The surface this nanobody covers is mostly helical, with exposed methionine, phenylalanine and other greasy side chains beside a short acidic loop. It belongs to an HPt domain-containing protein from a fungus of uncertain classification. None of these binders has been made or tested, and every structure and binding effect is a prediction.

Target sequence: MASDDIVDHSIFDQLLEMDEDDEERSFSRDIVLNYFEQAETTFASMDNSLGAKDLPSLSRLGHFLKGSSAALGLTKVKASCEKIQHYGNLKDEHGSGSISEDEALKRIGALLAQTKEEYREAEDYLKKFYASA

Starting nanobody: EVQLVESGGGLVQTGDSLRLSCAASGSSSEPYAMAWFRQAPGKQRELVARVQSNGKIYYADFAKVRFTISRDTAKQTVYLQMSSLRPEDTAVYYCAVVVGLRIYWGQGTQVTVSS

Numbering runs sequentially along each chain and follows no antibody scheme. Mutations are always in the binder, and each variant is built on the best design so far, called the template.

## Q52→W/L101→D/R102→M

Under Q52→W/L101→D/R102→M, predicted affinity falls sharply. In the template, Q52 of CDR2 rests on the target's F27. In CDR3, L101 lies against target Y35 and S68, while R102 grazes target A71. The variant has no reliable docked structure. Aspartate may be costly where a greasy leucine sat, but the mutations cannot be judged separately.

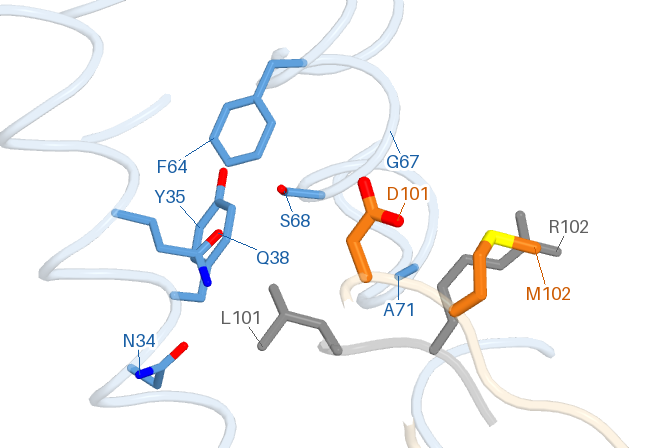
L101→D and R102→M laid onto the template's pose near target Y35, S68 and A71, with old side chains gray, new ones orange and target residues blue. Each close-up shows one of several predicted models, with close polar atoms joined by dashes; a bond that most other predictions lack is treated as absent in the text.

## R50→W

Versus the template, the R50→W variant is predicted to be a much weaker binder. R50, in CDR2, hydrogen-bonds to the backbone of target M18 and lies against both M18 and F27. With tryptophan, no convincing complex emerges. A rigid ring probably cannot copy arginine's pairing of a long, flexible stem with a hydrogen-bonding tip.

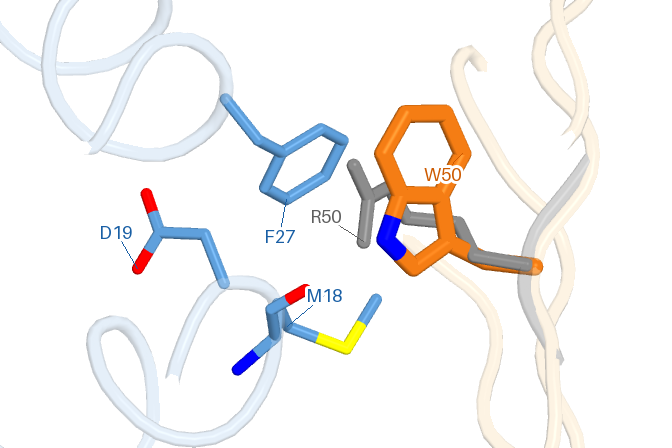
R50→W laid onto the template's pose, beside target M18, D19 and F27.

## Q52→M

The binder bearing Q52→M is expected to engage the target less tightly than the template does. Methionine touches target F27 just as glutamine did. Elsewhere, binder R50 gains a salt bridge to target D22, while binder Y58 loses its hydrogen bond to target D21. That trade may be unfavorable, and a greasier side chain brings no evident reward.

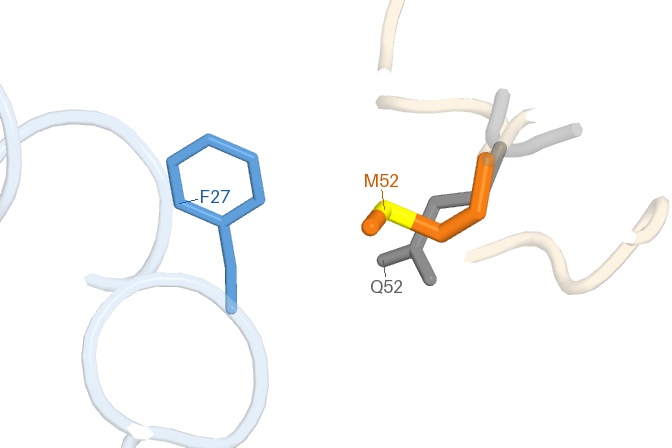
Q52→M beside target F27.

## A33→Y/R50→G/L101→F

With A33→Y/R50→G/L101→F, computed affinity drops steeply. No trustworthy pose is found. Tyrosine adds bulk where the small A33 of CDR1 met target F27, and glycine removes the side chain that held target M18. Either could be responsible, so this says little about phenylalanine at binder position 101.

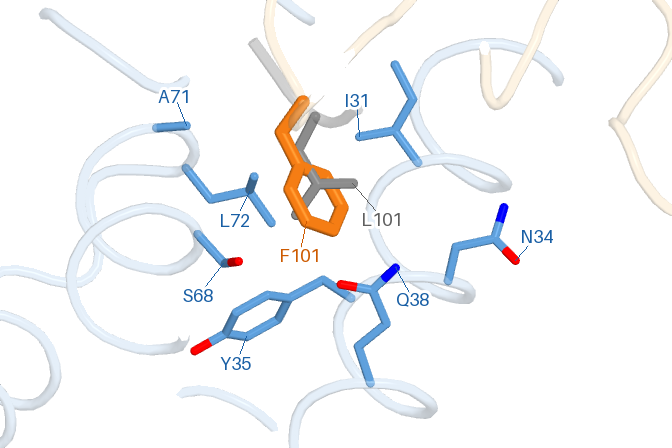
L101→F among target I31, N34, Y35, Q38 and S68.

## Y58→H/L101→F

Against the template, Y58→H/L101→F is predicted to be the stronger binder. In CDR2, histidine keeps tyrosine's contact and hydrogen bond with target D21. Phenylalanine retains leucine's partners, target Y35 and S68, and also reaches I31, N34 and Q38, although binder L47 loses touch with target M18. The ring's wider coverage is the likeliest explanation, but the pair is not separated. This variant becomes the template.

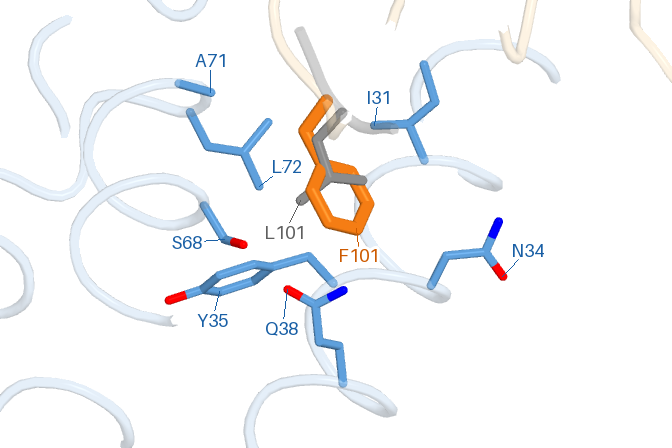
L101→F with target I31, N34, Y35, Q38, S68, A71 and L72.

## A35→T/A96→P/F101→Y

The binder carrying A35→T/A96→P/F101→Y holds the target less tightly in the prediction. T35 in CDR1 keeps alanine's contact with target M18, and P96 in CDR3 presses on M18 where alanine only brushed it. Y101 adds hydrogen bonds to target N34 and Q38. Binder I103 also reaches M18, but binder R50 stops lying against it. Crowding around the methionine may outweigh the new bonds.

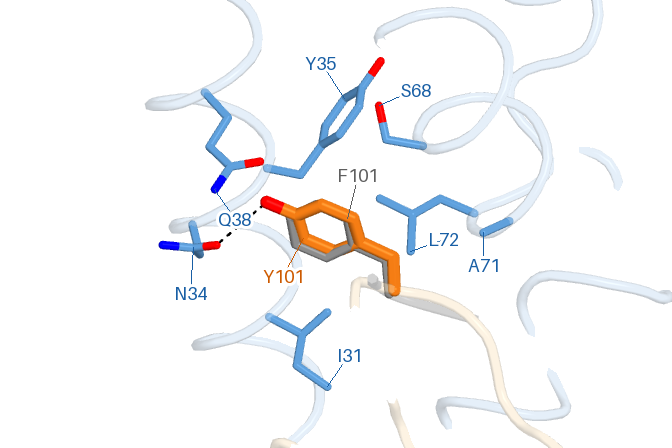
F101→Y near target N34, Y35 and Q38.

## H58→R/R102→M/I103→Y

Under H58→R/R102→M/I103→Y, modelled affinity declines steeply. R58 now bonds to the backbone of target D21 and touches D22, and M102 settles against target A71. In CDR3, I103 met target Q14 and L15, but tyrosine keeps only L15. Framework L47 also loses its backbone hydrogen bond to target E20. These losses may matter more than the gains, though no one mutation can be blamed.

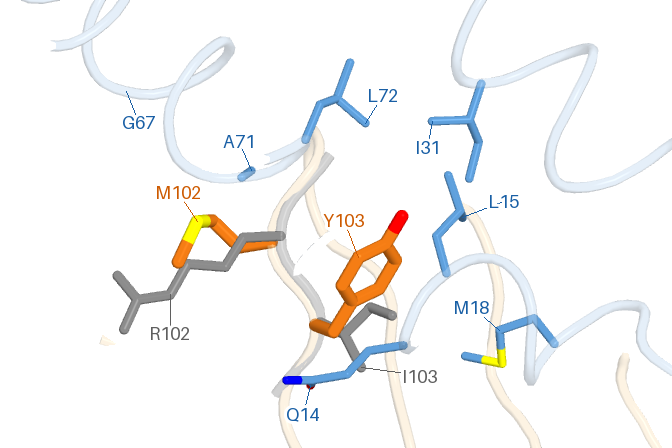
I103→Y and R102→M near target Q14, L15 and A71.

## Y32→E/F101→L

Compared with the template, Y32→E/F101→L is expected to bind far more weakly. Y32 in CDR1 covered target F27 and I31, and F101 also touched I31. Without the two rings, the binder finds no dependable placement. Leucine was workable in the starting design, so stripping both aromatics from this greasy patch at once may be the problem.

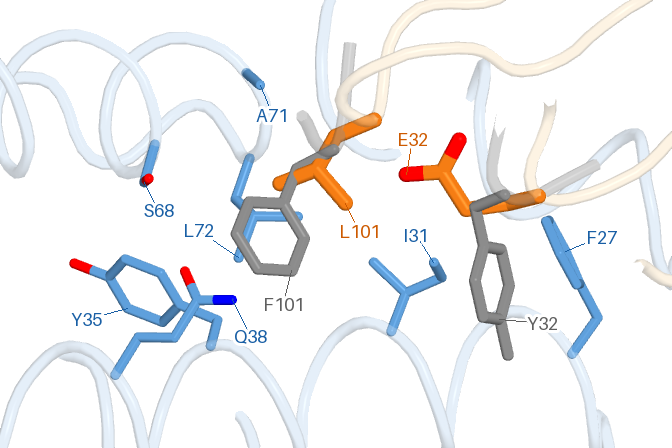
F101→L and Y32→E near target F27, I31 and Y35.

## I103→V

The binder bearing I103→V is predicted to grip the target more tightly than the template does. Valine is one carbon smaller yet still meets target Q14 and L15. Its neighbors gain: binder F101 reaches target L72, and binder R102 now rests on target A71. The trim probably lets CDR3 sit closer. V103 joins the template.

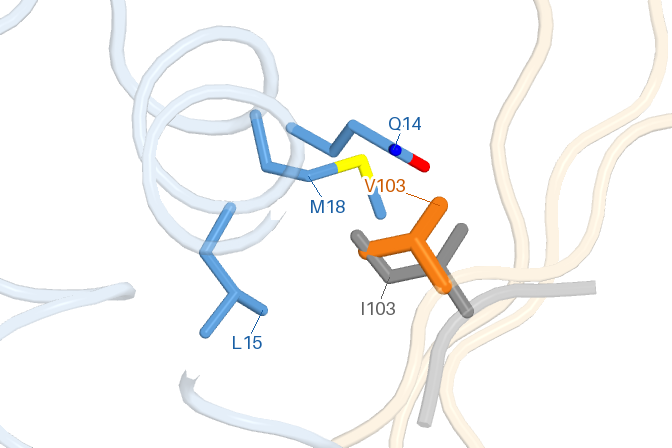
I103→V beside target Q14, L15 and M18.

## V98→H

Under V98→H, predicted affinity falls a long way. This CDR3 position touches target F27 with either side chain, but the surroundings change. Binder A35, H58 and F101 lose, respectively, the contact with target M18, the hydrogen bond to D21 and the contact with N34. New salt bridges from binder R50 and K56 to target D22 and D30 do not compensate. A larger, polar ring seems to unsettle this greasy center.

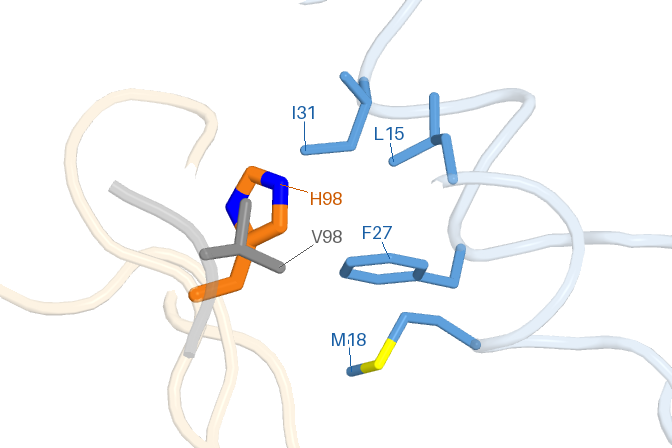
V98→H among target L15, M18, F27 and I31.

## R50→I/F101→W

Versus the template, R50→I/F101→W is computed to be a much weaker binder. It yields no credible complex. Isoleucine cannot make arginine's hydrogen bond to the target's M18 backbone, and tryptophan may be too large for the space by target Y35 and S68. Since replacing R50 alone has already proved costly, tryptophan's share is unknown.

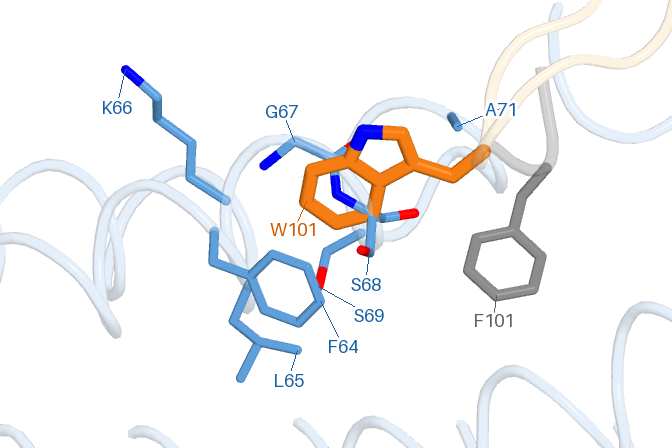
F101→W laid onto the template's pose, near target G67, S68 and A71.

## Y32→E/Q52→E/G100→Q

The binder with Y32→E/Q52→E/G100→Q is expected to engage the target more tightly than the template does. E32 keeps target I31 but gives up F27, E52 stays against F27, and Q100 in CDR3 only skims target A71, as glycine did. Binder V98 gains contact with target M18. These small shifts do not clearly explain the gain, but they show that E32 is tolerated in a design that keeps F101. All three mutations carry forward.

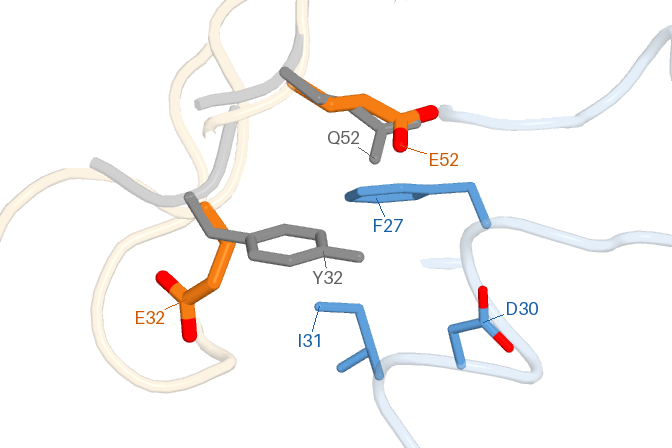
Y32→E and Q52→E near target F27, D30 and I31.

## R50→F/H58→N/V103→H

With R50→F/H58→N/V103→H, computed affinity moves sharply downward. The binder shifts on the target. F50 trades target M18 for S26 while keeping F27, N58 leaves D21, and H103 swaps L15 for M18. Binder A35 and F37 lose target M18 and E17, respectively. Binder K56 pairs with target D30, but binder E52 lands near that same negative charge. Losing the hydrogen bonds from R50 and H58 may be what lets the binder slide.

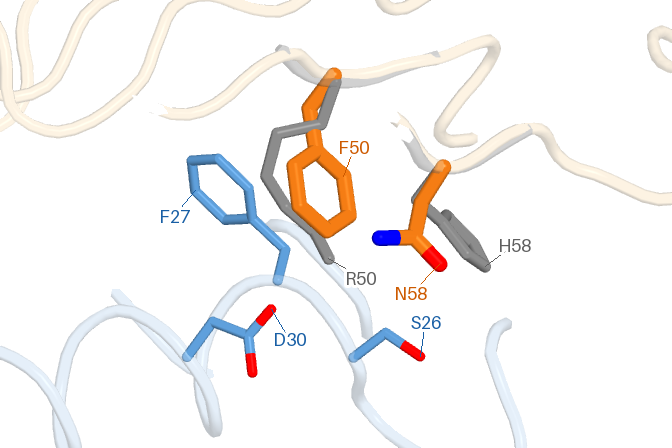
R50→F and H58→N, with the template laid onto the variant's pose, near target S26, F27 and D30.

## R50→Q

Against the template, R50→Q is predicted to be far weaker. Glutamine still touches target M18 but loses both the bond to its backbone and the contact with F27. Binder E32 picks up F27, while binder H58 loses its bond to target D21 and binder R102 leaves target A71. Polarity alone seems insufficient without arginine's reach and charge.

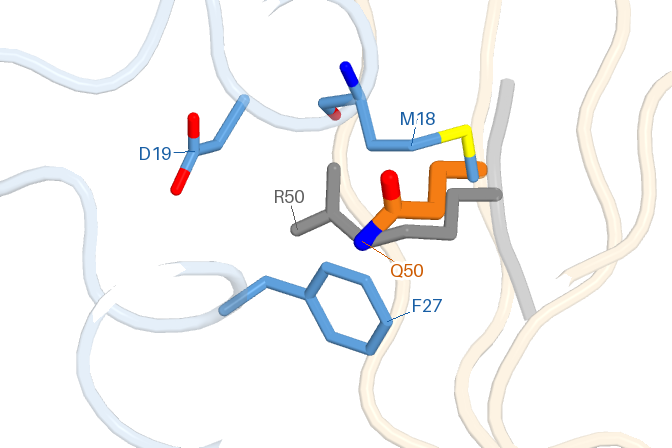
R50→Q beside target M18, D19 and F27.

## R50→N/V98→H

The binder bearing R50→N/V98→H is expected to hold the target much less tightly. Both original side chains lay against target M18 and F27, and the variant has no well-defined pose. Asparagine is even shorter than glutamine, and V98→H was damaging by itself, so both probably contribute.

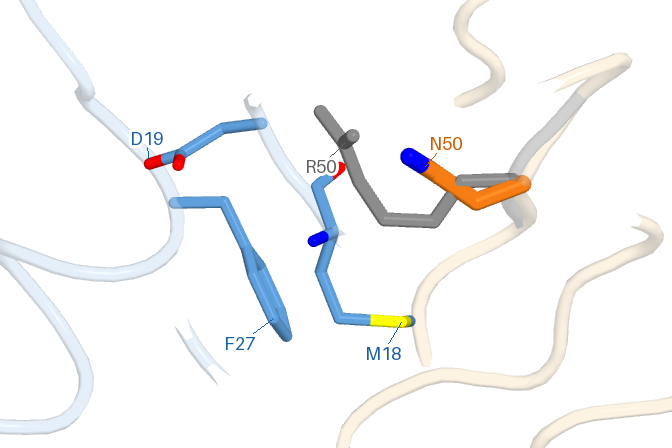
R50→N laid onto the template's pose, beside target M18, D19 and F27.

## F101→V

Under F101→V, modelled affinity drops heavily. Valine keeps target I31 and L72 and touches A71, but lets go of N34, Y35, Q38 and S68. Binder V103 also loses target Q14. This lone mutation suggests that hydrophobicity is not enough here, and that the side chain must be large enough to span the site.

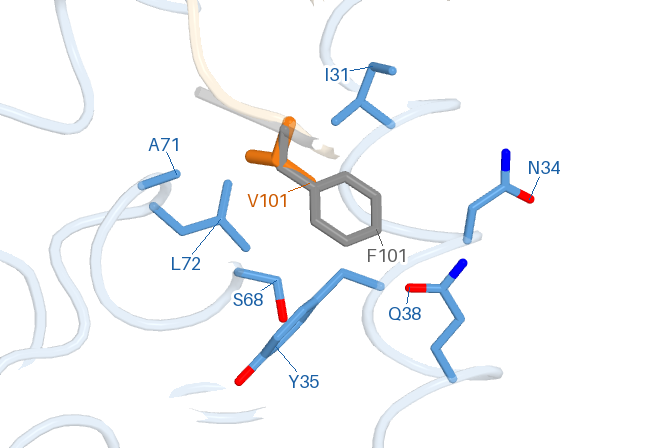
F101→V among target I31, Y35, S68, A71 and L72.

## R50→Y/Y59→F

Versus the template, R50→Y/Y59→F is predicted to be a much poorer binder. The pose moves, with Y50 abandoning target M18 to hydrogen-bond with D30 and the S26 backbone. Y59 in CDR2 only grazed target D21, and F59 has no lasting contact. Binder E46 and E52 end up near target D21 and D30, respectively, setting acid against acid. The new bonds appear to come with a worse overall placement.

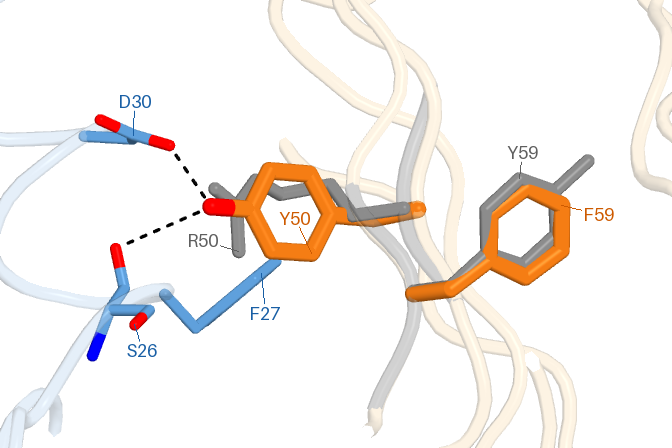
R50→Y and Y59→F, with the template laid onto the variant's pose, near target S26, F27 and D30.

## A33→V/R102→K

The binder carrying A33→V/R102→K engages the target far less tightly in the prediction. V33 keeps target F27 and adds M18, K102 rests on target A71 as arginine did, and binder L47 no longer lies against target E20. The contacts do not account for so large a drop, though crowding by valine is possible.

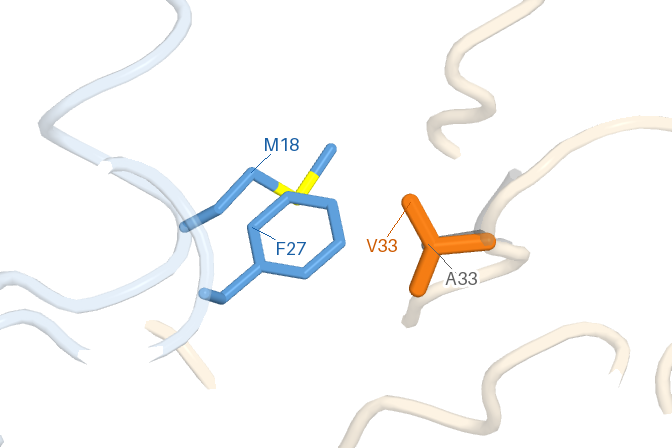
A33→V beside target M18 and F27.

## What the target wants

The best design overall carries Y32→E/Q52→E/Y58→H/G100→Q/L101→F/I103→V. It is predicted to bind far better than the start, with a confidently modelled interface.

Final nanobody: EVQLVESGGGLVQTGDSLRLSCAASGSSSEPEAMAWFRQAPGKQRELVARVESNGKIHYADFAKVRFTISRDTAKQTVYLQMSSLRPEDTAVYYCAVVVQFRVYWGQGTQVTVSS

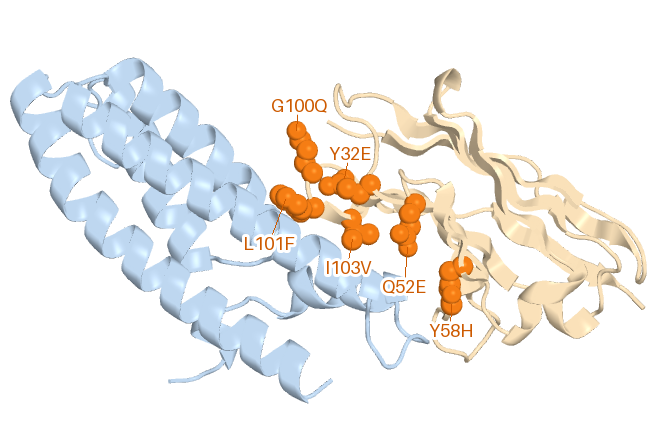
The final complex, with the target pale blue, the binder pale orange and side chains that differ from the start as orange spheres.

The predictions favor a binder that surrounds target M18 and F27. Arginine at binder position 50 touches both and bonds to the M18 backbone, and every variant replacing it fares much worse. Around it, the favored side chains are small and nonpolar: A33, A35 and V98.

In CDR3, the predictions favor phenylalanine at 101, spanning target I31, Y35, S68 and L72, and a compact valine at 103 against target Q14 and L15. At the polar rim, the best design keeps hydrogen bonds from binder H58 to target D21, L47 to E20 and W105 to Q14, plus a salt bridge from binder R45 to target E17. Glutamate is acceptable at binder positions 32 and 52, although its own contribution is not isolated.

The changes to avoid, by these predictions, are replacing R50, shrinking F101 and probably adding bulk around target M18. Extra hydrogen bonds or salt bridges are no sure gain when they come at the expense of the central contacts.